Tuning a helical minibinder against a Vulcanisaeta nucleotidyltransferase domain protein

A tryptophan stands out from a helix of our target, a nucleotidyltransferase domain-containing protein from Vulcanisaeta. Its broad indole ring offers both a nonpolar face and a hydrogen bond donor. Facing it is a 68-residue minibinder with two helices. Every structure and outcome here is computed, and none is measured.

Target sequence: MDIEELRARLKPVFERHGVRFALLFGSRARAGGVGRDYDIAISADLRSAIELGELIVDIAETLGVNEDLIDVVHLESAGAGILYSVINDGVVIHGDEEEAMNYLWRRYLELLNINEYLNHLERHMSPLIKSTTRDYDLGGLIPKWQARLLVGSGRGG

Starting binder: MSKWEIFRLFFLQFFEFHEEFYRRFRELLKNGSPEEAEEFYEEYESFFHHFQKQFKELFSKQEEKDER

Folding the sequences together gives this model.
């Protein structure tokens, strides 16, 4: 399916379902030819699997294909691996590209769980600190990194 | 190149660097010294600061400095 045609056909569907933006991804990169035909990532305020299912049905009917060929990912619920795939091979097919870029970047950083990694390092290093002759307070590094991530890096002026 | 393609390249570069930091983090948990851990924290903080600054520059994409 031509991307331009896909955009045109799905625009009213995405609008009816309150989809802010959508990307086509996945299928051409994985399969060596024949895979799932339509992997679509969306951003929307979906409240239930029923709403997602209704979107899938409408997409399938609009494209004239079996529902089994439509795979929709709700970006607000996706893990970091899926977000990587969407960015790596995705094409924006609905909505504003800048909105999609801002959302995907912010969401990916949230899913990295940087505070958890830093907390794991701090806990591991506490035994290391006790086993050396130096007194390190590495907890100060962790709070500084967390504060900078929460408020950005624009402290200085 | 489109804004989306610029973002993809930016993100893939960030991802590659972050994967290297993640690998180093795992190694520190196994074999790290306090000195190596301190260096890692400083580099990791600088890495995030650098990429957040770059993201702002790319997304704040210079509006034409001369409005015409």
């Amino acid at each position: 399916m031509d991307i331009e045609e896909l955009r045109a056909r799905l625009k009213p569907v995405f609008e009816r379902h309150g989809v802010r933006f959508a990307l086509l991804f996945g299928s051409r990169a994985r399969a060596g030819g024949v895979g799932r035909d339509y992997d679509i990532a969306i951003s929307a305020d979906l409240r239930s699997a029923i709403e997602l299912g209704e979107l899938i049905v409408d997409i399938a009917e609009t494209l004239g294909v079996n529902e089994d060929l439509i795979d929709v990912v709700h970006l607000e619920s996706a893990g970091a691996g899926i977000l990587y795939s969407v960015i790596n091979d995705g094409v924006v097919i609905h909505g504003d590209e800048e909105e999609a870029m801002n959302y995907l970047w912010r969401r990916y950083l949230e899913l990295l769980n940087i505070n958890e990694y830093l907390n794991h390092l701090e806990r591991h290093m506490s035994p290391l600190i006790k086993s050396t002759t130096r007194d390190y307070d590495l907890g100060g590094l962790i709070p500084k990194w967390q504060a900078r991530l929460l408020v950005g890096s624009g402290r200085g002026g | 190149m489109s804004k989306w393609e610029i973002f993809r390249l930016f993100f893939l570069q960030f991802f590659e660097f972050h994967e290297e930091f993640y690998r180093r983090f795992r190694e520190l948990l196994k074999n790290g010294s306090p000195e190596e851990a301190e260096e890692f924290y400083e580099e990791y903080e600088s890495f995030f600061h650098h990429f957040q600054k770059q993201f702002k520059e790319l997304f704040s994409k210079q509006e034409e400095k001369d409005e015409r």

The tryptophan is the target's W105, and the site around it is largely helical and rich in leucines and tyrosines. The binder's first helix runs along this surface from W4 to L29, and its second returns alongside. Each round mutates the binder and compares the result with the parent, the best design so far.

Round 1 makes F7M, G32A, F55L and F59Y, and the predicted effect is strongly negative. In the parent, F7 lies against the target's I87, M101, L104 and W105, F55 meets N102 and W105, F59 covers M101, and loop residue G32 only grazes L128. The variant cannot be placed reliably on the target. Losing two rings beside W105 may be responsible, but simultaneous mutations cannot be judged separately.

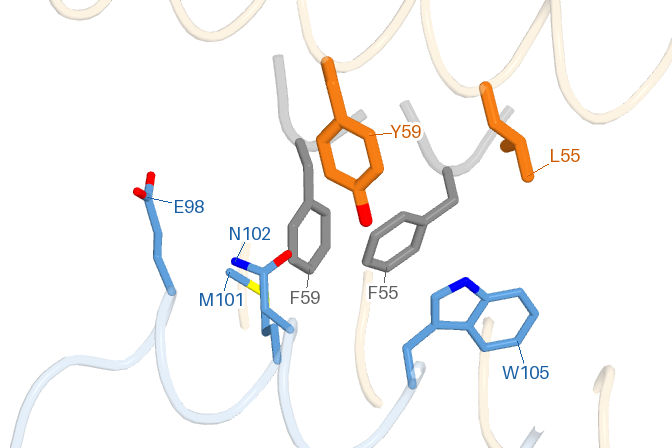
Binder mutations F55L and F59Y near the target's E98, M101, N102 and W105, with old side chains gray, new ones orange and target residues blue. Throughout, dashed lines are the polar contacts of just the one model drawn; a bond that most other predictions lack is treated as absent in the text.

Round 2, F14Y alone, is predicted to weaken binding greatly. The parent's F14 nestles among the target's W105, Y108, L109 and L112, and with tyrosine no dependable complex emerges. The only addition is a hydroxyl, which probably finds too little room or no polar partner there.

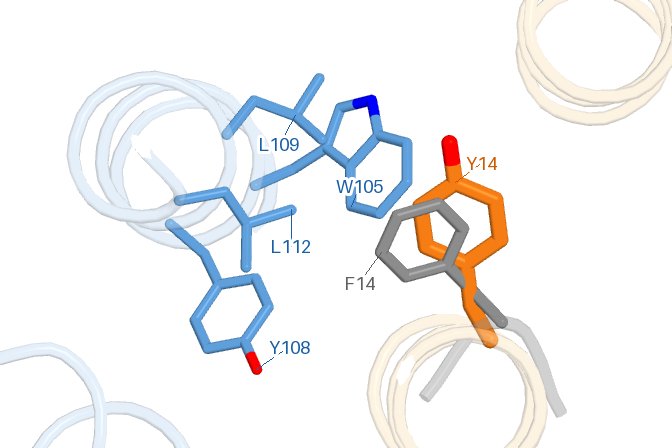
F14Y among the target's W105, Y108, L109 and L112.

In round 3, R8K, L29M, E45V and F59M together are computed to be highly unfavorable. The binding mode becomes uncertain. Binder R8 had hydrogen bonded to the target backbone at I87, N88 and G90, while L29 touched L121 and H124, E45 brushed W145, and F59 met M101. Lysine keeps the charge but lacks arginine's spread of donors, making R8K one possible culprit.

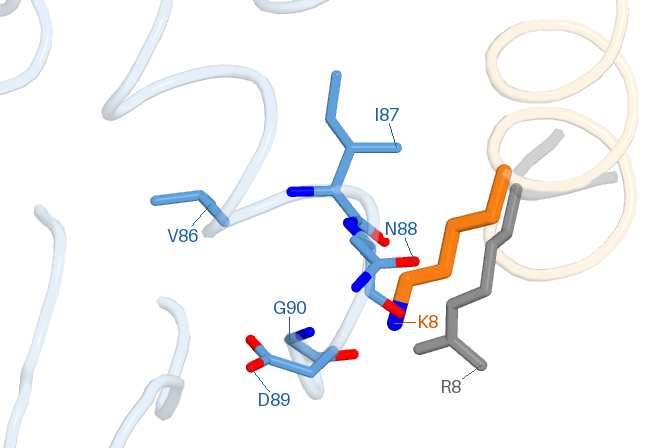
R8K beside the target's V86 to G90 segment.

Round 4 combines K3Y, L28M, F40Y and Y44F, with a large negative predicted effect. K3Y removes a salt bridge to the target's E98. Binder L28 and F40 had rested on the target's L121, and Y44 on L118. These latter substitutions look conservative, yet the variant has no trustworthy placement, and we cannot tell which change matters.

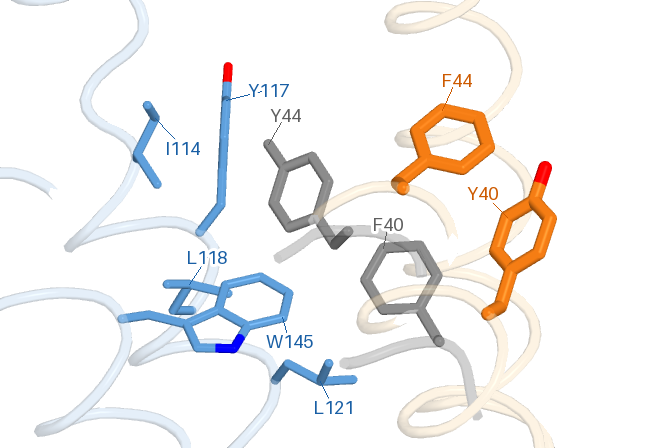
F40Y and Y44F near the target's I114, Y117, L118 and L121.

Round 5 tests F11N, which is predicted to weaken binding severely. Binder F11 fills a space lined by the target's Y84, I87, W105 and Y108. Asparagine is smaller and polar, so it presumably leaves a gap while burying an amide. The model no longer settles on a complex.

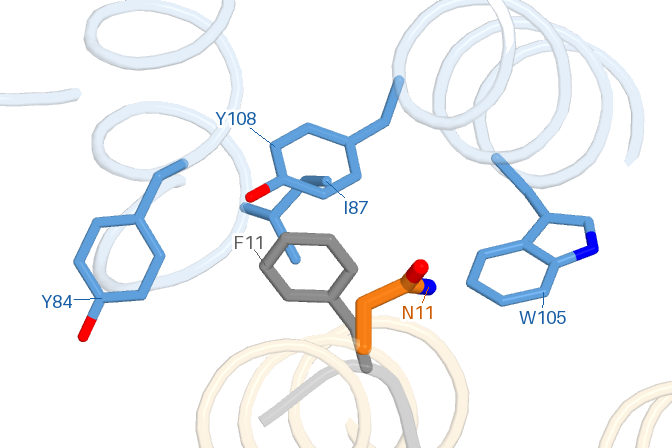
F11N with the target's Y84, I87, W105 and Y108.

For round 6, with H18Q, Y22F, F48E and Q52I, the predicted effect is sharply negative. In the parent, H18 touches the target's L112, Y22 lies on Y117, F48 covers L109, L112 and I114, and Q52 hydrogen bonds to W105. The variant's position is unresolved. A carboxylate on a nonpolar patch and the removal of a hydrogen bonding group are both plausible costs.

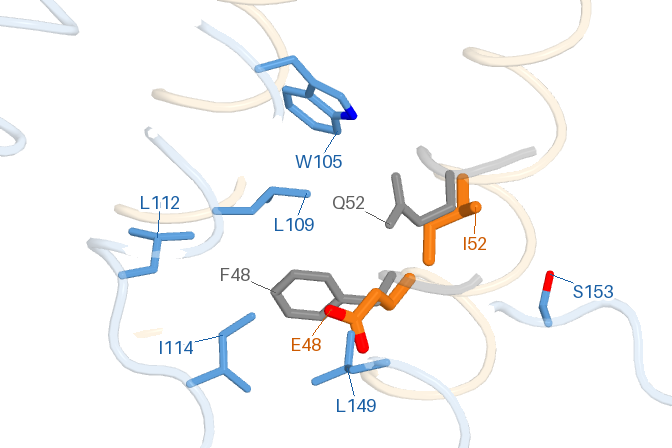
F48E and Q52I near the target's W105, L109, L112 and I114.

Round 7 brings F11Y, E45S, F55W and F59S, a set computed to be very unfavorable. Again no credible arrangement results. Two binder rings that adjoin the target's W105 grow larger, while the side chain covering M101 shrinks to serine. Crowding and lost coverage could each contribute, so this is no clean test of tyrosine at position 11.

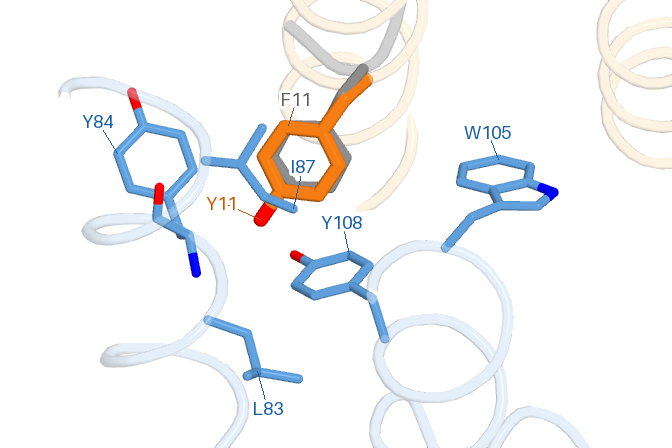
F11Y beside the target's Y84, I87, W105 and Y108.

In round 8, R8N by itself is predicted to weaken binding substantially. The parent's hydrogen bonds to the target backbone at I87, N88 and G90 give way to a complex too uncertain to read. Arginine is well suited to capping the exposed carbonyls at a helix end, and short, neutral asparagine probably cannot span them.

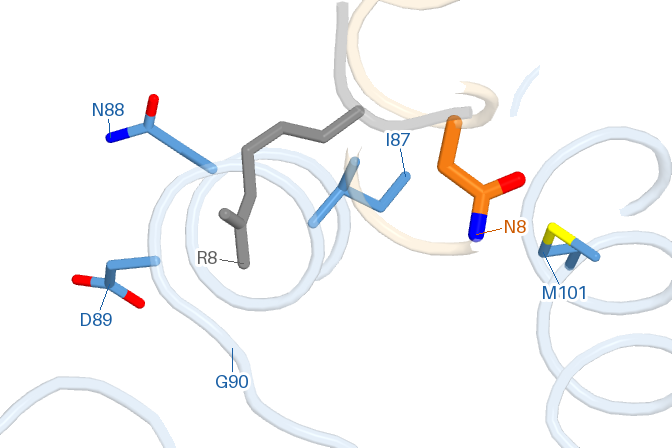
R8N near the target's I87, N88, D89 and G90.

Round 9, F55E, is computed to be unfavorable, though less drastically. The glutamate stays against the target's W105 and hydrogen bonds to it, but loses the phenylalanine's contact with N102. The binder shifts, its Y41 leaving the target's L118 for I129 and its F48 reaching I142. Apparently the new hydrogen bond does not repay the lost ring. The starting design is still the parent.

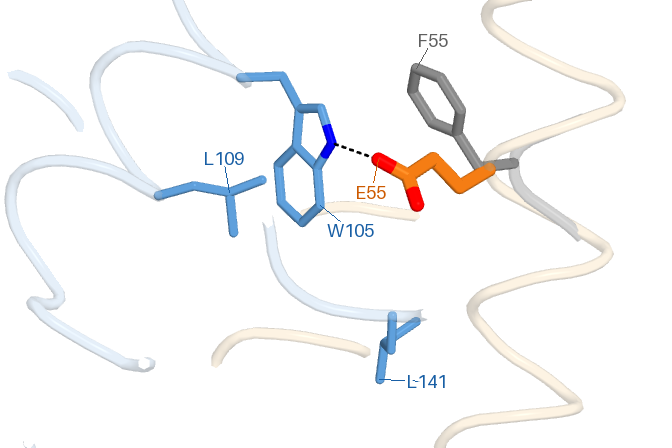
F55E with the target's W105, L109 and L141.

Round 10 introduces Y22K, and the predicted effect is positive. The tyrosine had lain against the target's Y117, which the lysine hardly reaches. As the binder repositions, its Y41 gains the target's I129 and E45 gains L118, while L29 leaves L121. The local contact does not explain the improvement, which may come from this reseating. Y22K is carried forward.

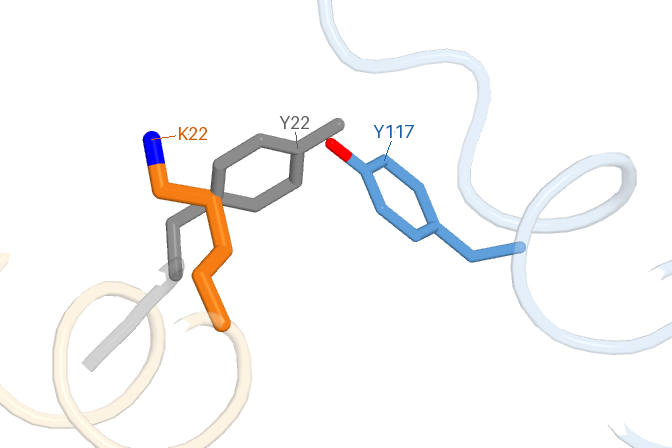
Y22K next to the target's Y117.

Round 11 adds R26F, F48I, Q52D and F59M, which together are predicted to strengthen binding. Binder D52 keeps glutamine's hydrogen bond to the target's W105 and its contact with L109, and adds a salt bridge to R106. M59 reaches E98 as well as M101, I48 retains I114 but releases L109, and position 26 has no lasting contact before or after. The binder shifts again, giving up the Y41 and E45 contacts just gained. The salt bridge is an attractive explanation, but it is not tested separately. All four mutations enter the parent.

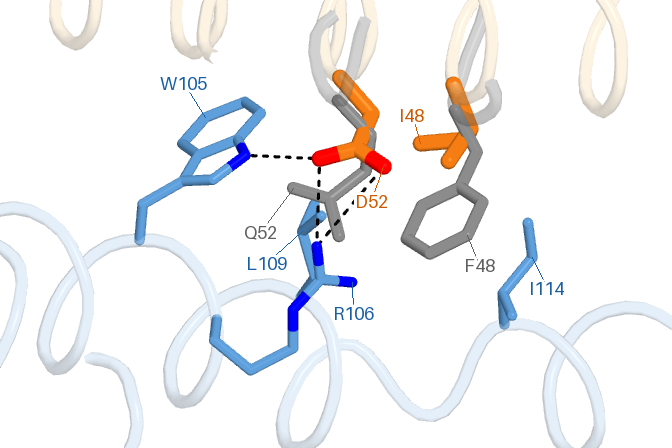
Q52D and F48I with the target's W105, R106, L109 and I114.

Round 12 tries W4H, F10L, L29H and F55Y, and the set is computed to be strongly unfavorable. The parent's W4 sits among the target's L23, V92, E97, M101 and L104 and hydrogen bonds to the G90 backbone. Binder F10 and F55 touch W105, and L29 meets H120 and H124. The variant cannot be positioned with any certainty. Histidine would fill much less of the tryptophan's pocket, although the other changes may share the blame.

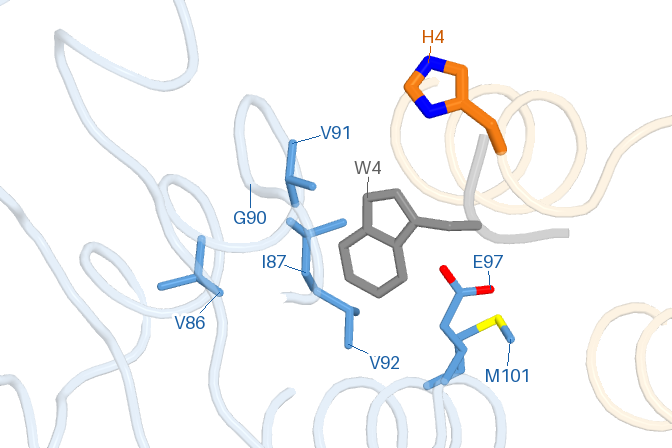
W4H near the target's I87, G90, V92, E97 and M101.

Round 13 repeats R8N on the current parent, and the predicted effect is negative, though milder than before. This time the complex is readable. Asparagine keeps the hydrogen bond to the target's I87 backbone but loses those to N88 and G90, supporting the inference that arginine's reach and multiple donors matter.

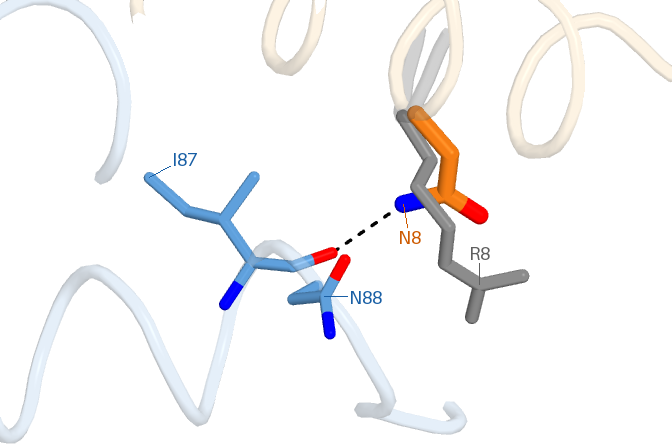
R8N beside the target's I87 and N88.

Round 14, E45I, leaves predicted binding essentially unchanged. Isoleucine settles against the target's L118, which glutamate only skimmed, and a shift brings binder Y41 to the target's T133. Extra nonpolar contact here brings no evident benefit, and the parent keeps E45.

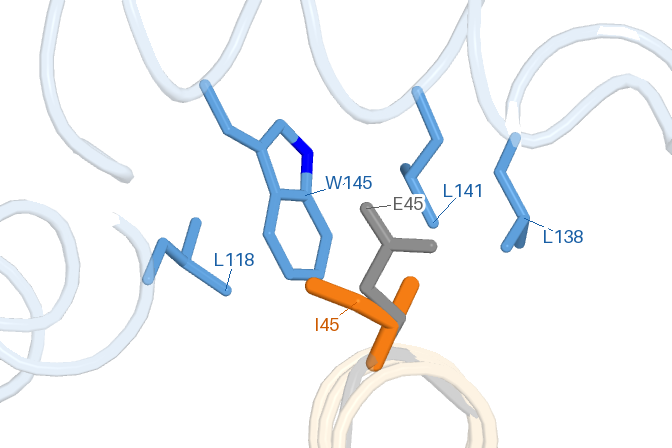
E45I near the target's L118, L138, L141 and W145.

In round 15, F14L is predicted to weaken binding greatly. Leucine still touches the target's W105, Y108 and L112 but misses L109. The binder moves, and despite new contacts elsewhere, its F11 loses the target's W105 and its Y44 loses I114. Since tyrosine also fares poorly here, the pocket seems to require phenylalanine's shape as well as its hydrophobicity.

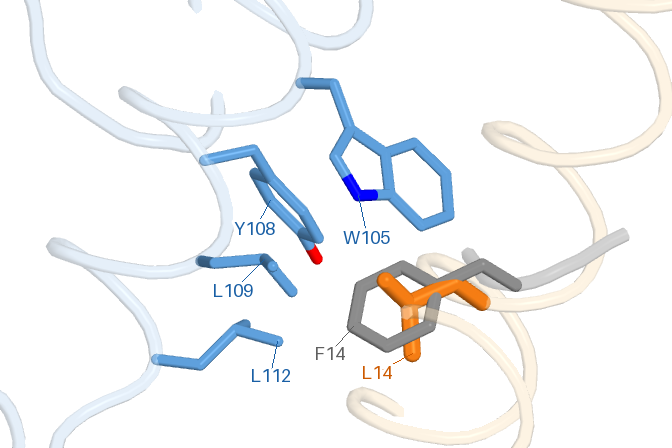
F14L among the target's W105, Y108, L109 and L112.

Round 16 makes P34L, which is computed to be about neutral. The parent's proline, at the start of the second helix, has no persistent target contact. Leucine reaches the target's I129, but the binder shifts and its K3 leaves M101. The gain and loss may offset each other, and P34 stays.

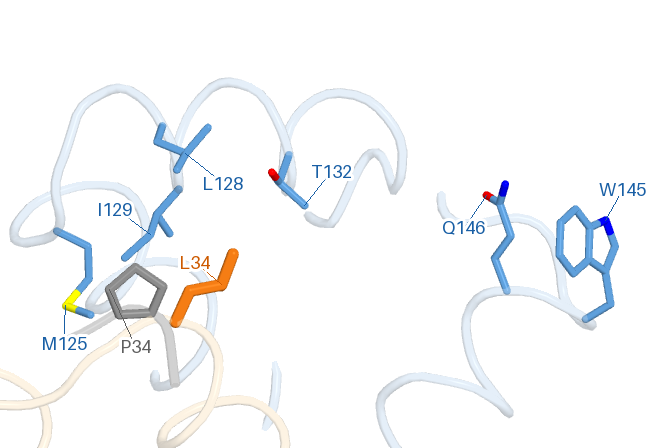
P34L near the target's M125, L128, I129 and T132.

With Y41F in round 17, predicted binding is much the same. Tyrosine lies against the target's L118 and W145, whereas phenylalanine meets I114 and Y136 in a shifted complex. The hydroxyl seems dispensable, and the changing partners suggest a loosely defined part of the interface. The mutation is not kept.

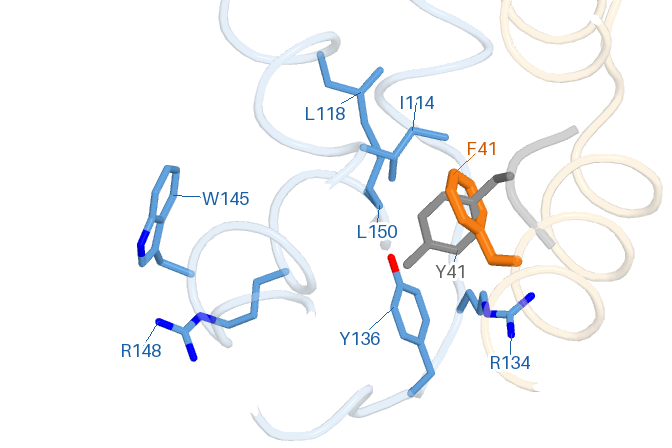
Y41F with the target's I114, L118, Y136 and W145.

The best design overall is the one from round 11, carrying Y22K, R26F, F48I, Q52D and F59M. It is predicted to bind far better than the starting design, and its interface is modelled with confidence.

Final binder: MSKWEIFRLFFLQFFEFHEEFKRRFFELLKNGSPEEAEEFYEEYESFIHHFDKQFKELMSKQEEKDER

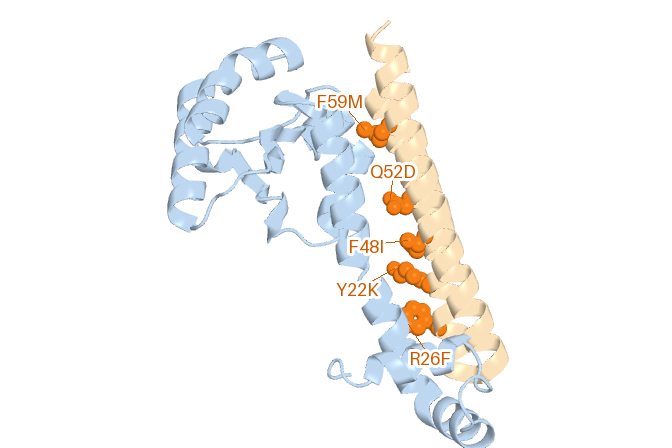
The whole final complex, with the target pale blue, the binder pale orange and side chains that differ from the start shown as orange spheres.

What does this target want? The predictions favor an aromatic first helix fitted around the target's W105 and Y108, with phenylalanine at binder positions 11 and 14, and arginine at 8 to reach the backbone from I87 to G90. Single mutations support each of these choices. Binder W4, F7 and F10 extend that surface, though they are changed only in groups.

On the second helix, the predictions favor phenylalanine over glutamate at 55. They also favor, as part of a combined change, aspartate at 52 beside the target's W105 and R106, with nonpolar side chains at 48 and 59. On the first helix, lysine is preferred to tyrosine at 22, while positions 34, 41 and 45 tolerate the nonpolar replacements tried without benefit. The changes to avoid are a small polar residue at 11, a shorter, neutral side chain at 8, and even seemingly conservative substitutions at 14.